Biochemist: A tyrosine on one of the target's strands sits amid this site, touched by several binder strands. The target is a SiaC family regulatory phosphoprotein domain-containing protein from Ekhidna.

Its sequence is: MEPIKIYPTRTTPAVLLDPNRGVFKMYGRSSPENSVQFYDPIRVNLTKIPGEKVDVRIKLEYFNTSSSKCIYDLLKEIKALRDKGKDVIVRWYYDEDDEDMLEAGEDYSDLLDLPFKFIEYHPKDEYQKTA

The starting minibinder, of 86 residues, is: GVEVLESDDRIYVFFPEEYGADIMIRIREDYVQNFLIEGDDTVKSLTISKKNLSNMKRMNEIIELIKSGEQEKALELAIKLIKDNQ

Modelled complex:
Amino acid sequence: MEPIKIYPTRTTPAVLLDPNRGVFKMYGRSSPENSVQFYDPIRVNLTKIPGEKVDVRIKLEYFNTSSSKCIYDLLKEIKALRDKGKDVIVRWYYDEDDEDMLEAGEDYSDLLDLPFKFIEYHPKDEYQKTA
Amino acid sequence: GVEVLESDDRIYVFFPEEYGADIMIRIREDYVQNFLIEGDDTVKSLTISKKNLSNMKRMNEIIELIKSGEQEKALELAIKLIKDNQ
């Protein structure tokens, strides 16, 4: 199975989904004009992961309401993989200053009964330090 | 293998797990951010002002190595740049 590779834009995240290795990485911003068109190929290919391990890494600076529904549907598919017995690890990255992103991840995790590892980061801002 | 996914203002380098990190670079009008997304559940980062000529020279070297296909060397230099500025 060939990996899905989606180049980032200012309104859509970079995506690597490699079903044979069970790796799903999604980084950036998400406000596509057509969220279903963007996310549907990713959702479909999640169903094709053949191995026992699933490593999911989601690091989004921002996502709009239409993306929120599509992201829920992706995570629901990941939950289904875990319910079938796969060893699933979901890492949700959030900026320590972005309480809304942490809360969104906690809400998805609770709603789906899907454990997340919440990984806090705090970008060092050289510009601010030298002011 | 190593996958490079870039646009005009972002560069993502996805490495196989054995390399220990992915690189994420964000380019803005007056600064550049370098992130290392590491497999030990940490993220290391540095925001570099474009007025910092020394750090920008190092950052530009990292970017050129990524574009020329020398992504392992780029990762080594990205790690060192962040370490030197901690």

How do they meet?

Structural biologist: Every structure and outcome here is computed, not measured. That tyrosine, target Y27, touches binder Y12, F14, M24 and I37 and hydrogen-bonds to binder D22. Salt bridges surround it, and the binder's fifth strand pairs with the backbone of target K124 and E126. Each candidate is compared with the running best, initially this design.

Biochemist: What does I37E do, in the binder's fourth strand?

Structural biologist: It makes binding less likely, by the model. Isoleucine rests against target Y27, K59 and Y93, whereas glutamate meets target Y121 in a shifted pose. Some contacts form elsewhere, but binder D41 loses target K117 and I119. A charge probably suits this largely aromatic patch poorly.

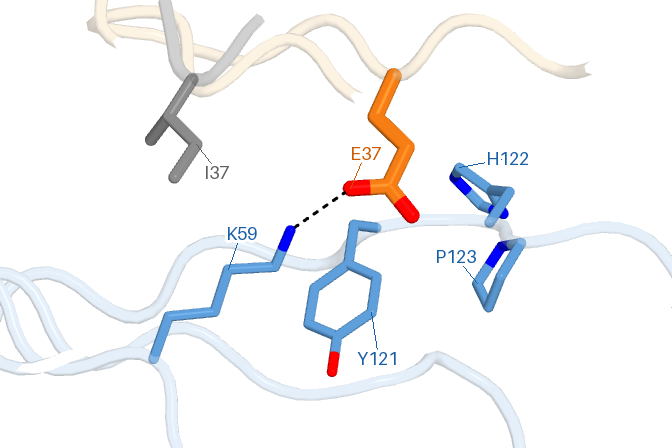
I37E near target K59, Y121, H122 and P123, with the old binder overlaid on the new pose, the old side chain gray, the new one orange and target residues blue. Each close-up shows one of several predicted models, with close polar atoms joined by dashes; the text follows the consensus of the predictions, so the two can differ.

Biochemist: And E3W, in the first strand?

Structural biologist: The model finds it far less likely to bind. Glutamate forms a salt bridge with target K5, and with tryptophan the binder cannot be placed reliably. Either lost charge or added bulk could be responsible.

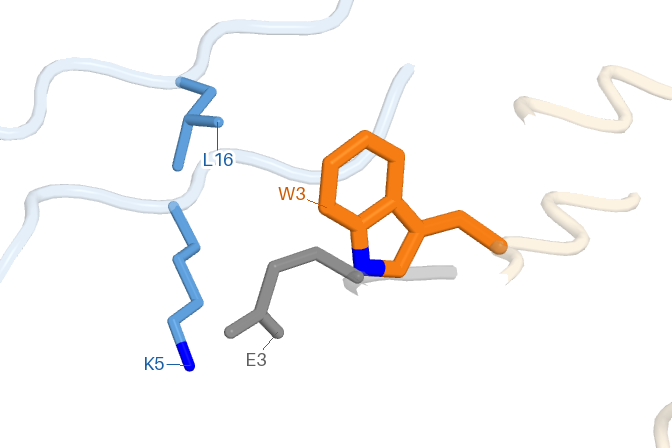
E3W, overlaid on the earlier pose, beside target K5 and L16.

Biochemist: What about E6L, along the same strand?

Structural biologist: Binding is predicted to be less likely. Both side chains only graze target Y7 and P8, so the contacts don't explain the drop.

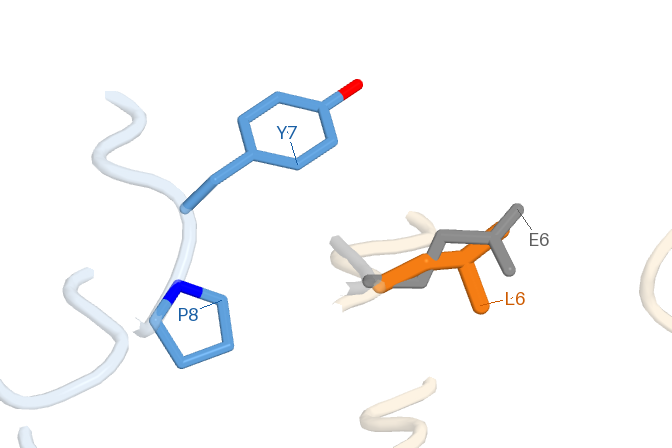
E6L with target Y7 and P8.

Biochemist: How does E3R fare?

Structural biologist: It is far less likely to bind, by the model, and has no dependable pose. The acid paired with target K5 becomes a positive side chain, which would plausibly repel that lysine.

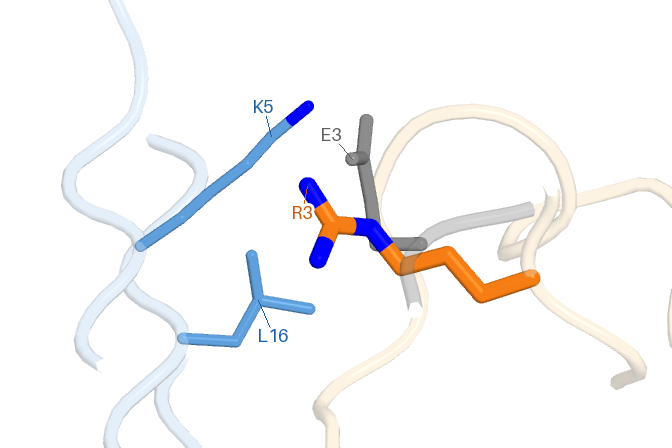
E3R beside target K5 and L16.

Biochemist: What happens with N52T, in the loop after the fifth strand?

Structural biologist: The predicted chance of binding falls sharply. Asparagine lies against target E126 and hydrogen-bonds to it, while threonine keeps the contact without the bond. That loss need not be the cause, since a branched side chain may also suit the loop poorly.

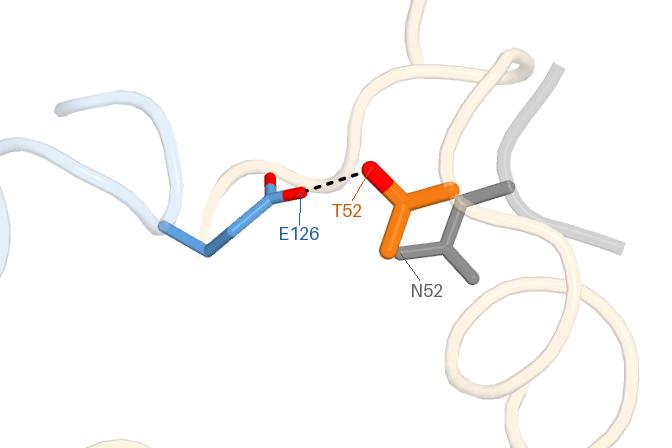
N52T next to target E126.

Biochemist: And D22Y, in the third strand?

Structural biologist: By the model, this candidate is much less likely to bind. Aspartate makes both a salt bridge with target K25 and a hydrogen bond to target Y27. Tyrosine yields no trustworthy pose, perhaps because a large neutral ring cannot do both jobs.

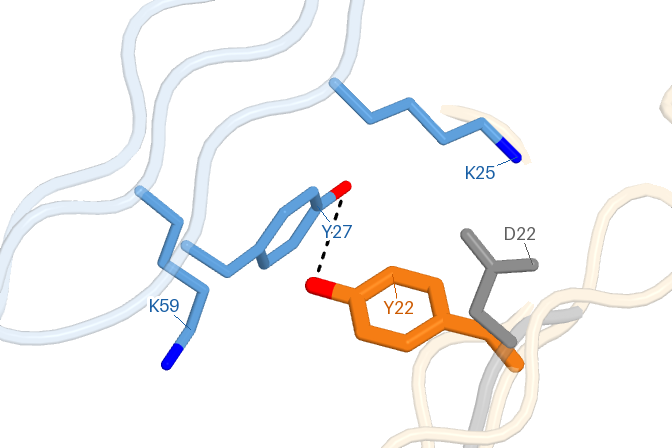
D22Y among target K25, Y27 and K59.

Biochemist: What does E3L give?

Structural biologist: A design far less likely to bind, according to the model, with no settled placement. Leucine could lie along target K5 but cannot pair with its charge, which suggests that nonpolar contact is not enough.

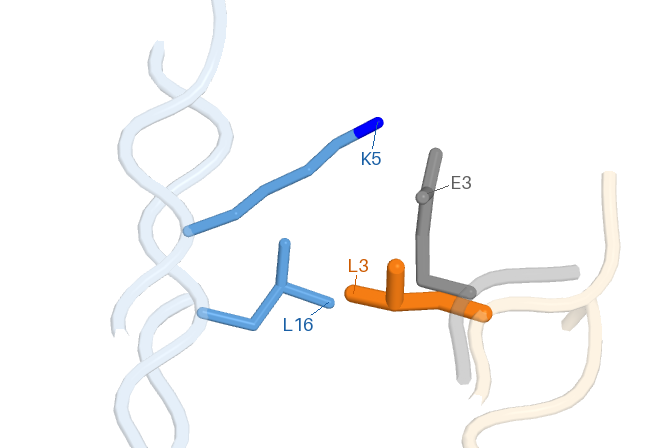
E3L with target K5 and L16.

Biochemist: How about S45Y, in the fifth strand?

Structural biologist: Binding becomes far less likely in the model. Serine sits against target P123 and hydrogen-bonds to the backbone of target K124. No reliable complex emerges with tyrosine, possibly because the chains run too close there for a ring.

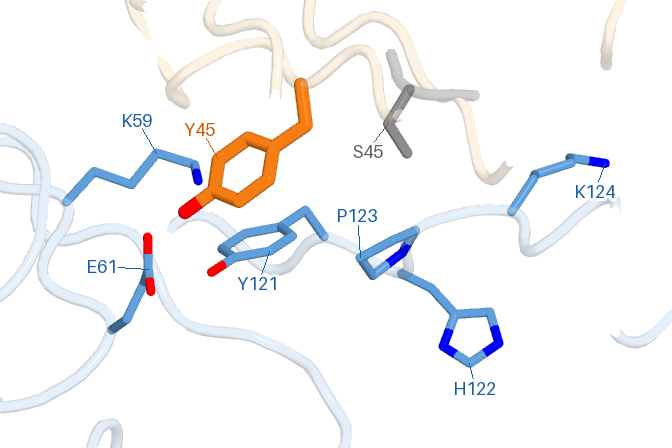
S45Y, overlaid on the earlier pose, with target K59, E61 and Y121 through K124.

Biochemist: What comes of N52D?

Structural biologist: It is about as likely to bind, by the model, and is not kept. Aspartate loses the hold on target E126, and binder S45 and T47 lose hydrogen bonds to target K124, though a like-charge approach between binder R10 and target R29 also disappears. The bond from binder N52 therefore seems dispensable, and the shape shared by asparagine and aspartate may matter more.

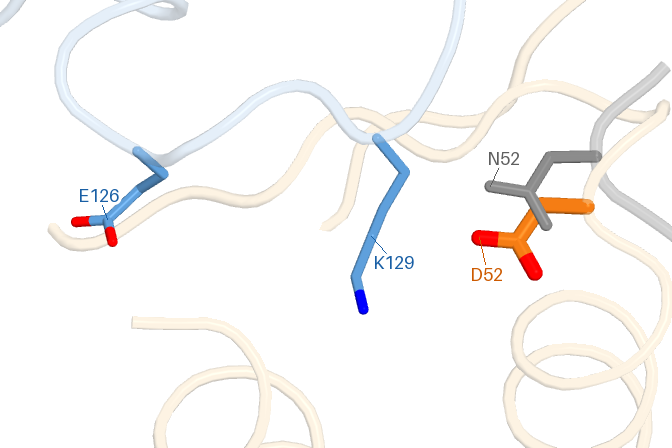
N52D near target E126 and K129.

Biochemist: And N52R?

Structural biologist: The model makes it far less likely to bind. Arginine might seem a natural partner for target E126, which asparagine touches, yet no convincing pose results. Together with threonine and aspartate, it suggests that this loop prefers an asparagine-like shape.

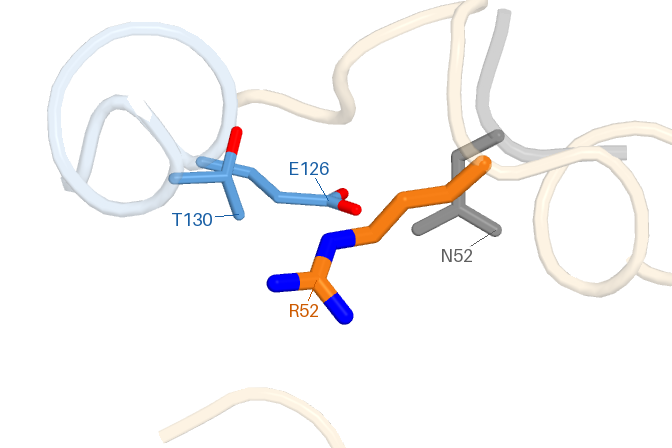
N52R, overlaid on the earlier pose, near target E126 and T130.

Biochemist: Where does E3Q land?

Structural biologist: Far less likely to bind, by the model, with its placement uncertain. Glutamine keeps roughly the shape of glutamate but cannot form the salt bridge with target K5. Like tryptophan, arginine and leucine, it removes the negative charge, the likeliest common cause.

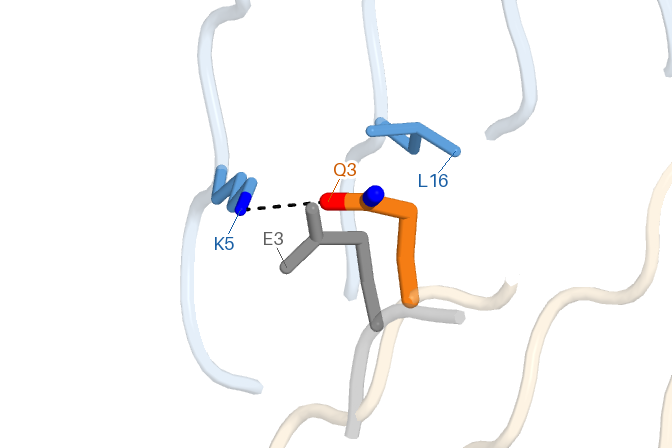
E3Q alongside target K5 and L16.

Biochemist: What about G39F, in the loop after the fourth strand?

Structural biologist: This one is more likely to bind, by the model, and becomes the running best. Glycine only brushes target R57 and R91, and phenylalanine brushes those and target K25. The ring may cover a little of their long side chains, but such light contacts don't clearly explain the gain.

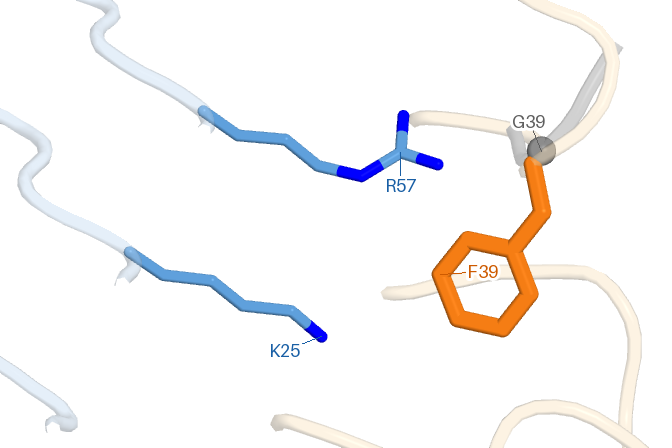
G39F with target K25 and R57.

Biochemist: How does R28Y do, in the loop after the third strand?

Structural biologist: The model finds binding far more likely, so it joins G39F in the running best. Arginine sits near the like charge of target R29, while tyrosine makes no lasting target contact. Elsewhere, binder L46 now leans on target E126. Relief of repulsion is a plausible reason, and nothing shows that the ring itself is needed.

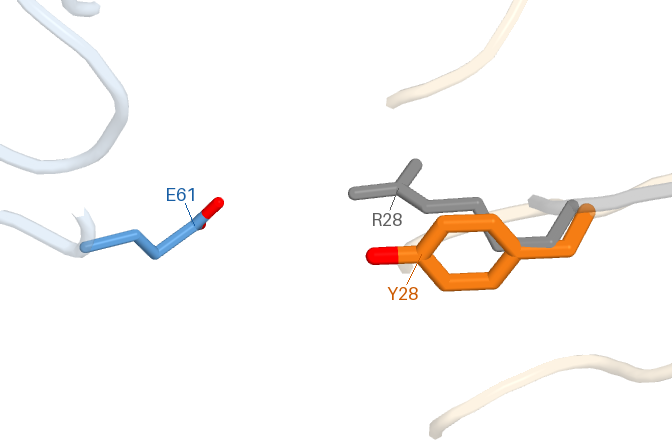
R28Y with target E61.

Biochemist: And M24E, in the third strand?

Structural biologist: Binding is more likely, by the model, and the replacement is carried forward. In the running best, methionine only skims target K59 and E61. Glutamate forms a salt bridge with that lysine, which apparently outweighs being close to the acidic E61. Binder R26 also gains a hydrogen bond to target Y121, and binder L5 and D9 settle against target A14 and R10, respectively.

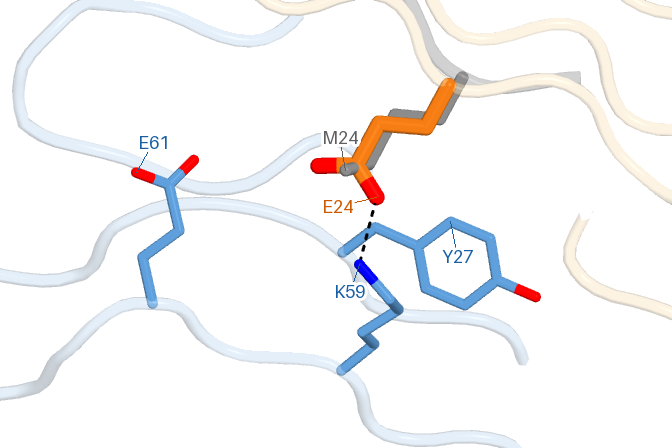
M24E among target Y27, K59 and E61.

Biochemist: What does Q86L change, at the binder's C-terminus?

Structural biologist: The predicted likelihood of binding stays about level, so the running best stands. Glutamine has no persistent target contact, and leucine scarcely reaches target K129 and T130, probably too little to matter.

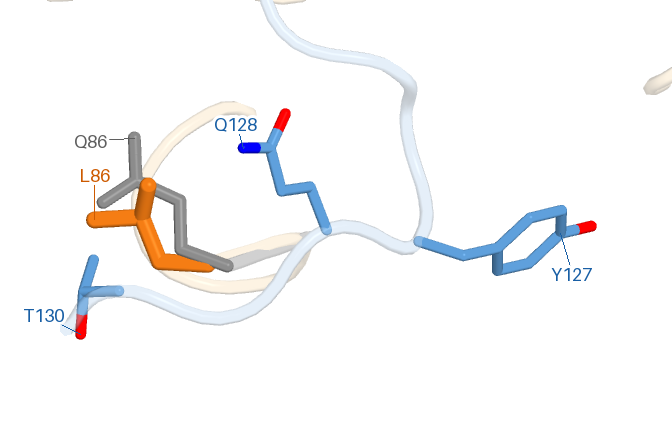
Q86L near target Y127, Q128 and T130.

Biochemist: And F15Y, in the loop after the second strand?

Structural biologist: It is about equally likely to bind in the model, and is not adopted. Either residue hydrogen-bonds to target K25 through its backbone, so the added hydroxyl appears to offer nothing.

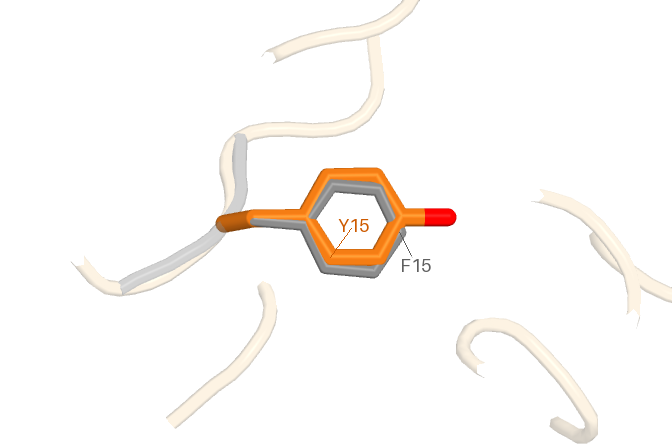
F15Y, with no target residue close enough to be drawn.

Biochemist: Which design is best overall?

Structural biologist: M24E/R28Y/G39F, which by the model is far more likely to bind than the start and has a confidently predicted interface.

Its sequence is: GVEVLESDDRIYVFFPEEYGADIEIRIYEDYVQNFLIEFDDTVKSLTISKKNLSNMKRMNEIIELIKSGEQEKALELAIKLIKDNQ

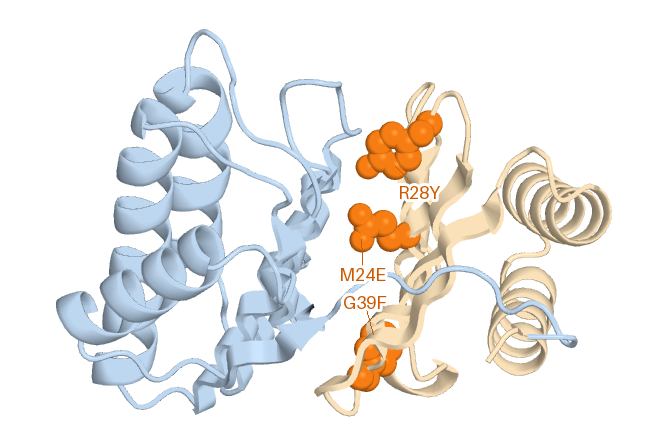
The whole final complex, with the target pale blue, the binder pale orange and the M24E/R28Y/G39F side chains as orange spheres.

Biochemist: So what does this target want from a binder?

Structural biologist: The predictions favor aromatic and nonpolar side chains around target Y27, supplied by binder Y12, F14 and I37, although only I37 is varied here. They favor acids facing the target's lysines: binder E3 for K5, D22 for K25 and E24 for K59. Binder D41 likewise pairs with target R91 and K117, but no candidate tests it.

At the edge, where binder T47 pairs with the target's backbone, they favor a small serine at binder position 45 and asparagine or aspartate at 52. Phenylalanine suits binder position 39, resting on target R57 in the final complex, and an uncharged residue such as tyrosine suits 28.

In the binder, they argue against a charge at 37, a bulky ring at 22 or 45, threonine or arginine at 52, a positive charge at 28, and any loss of the acid at 3.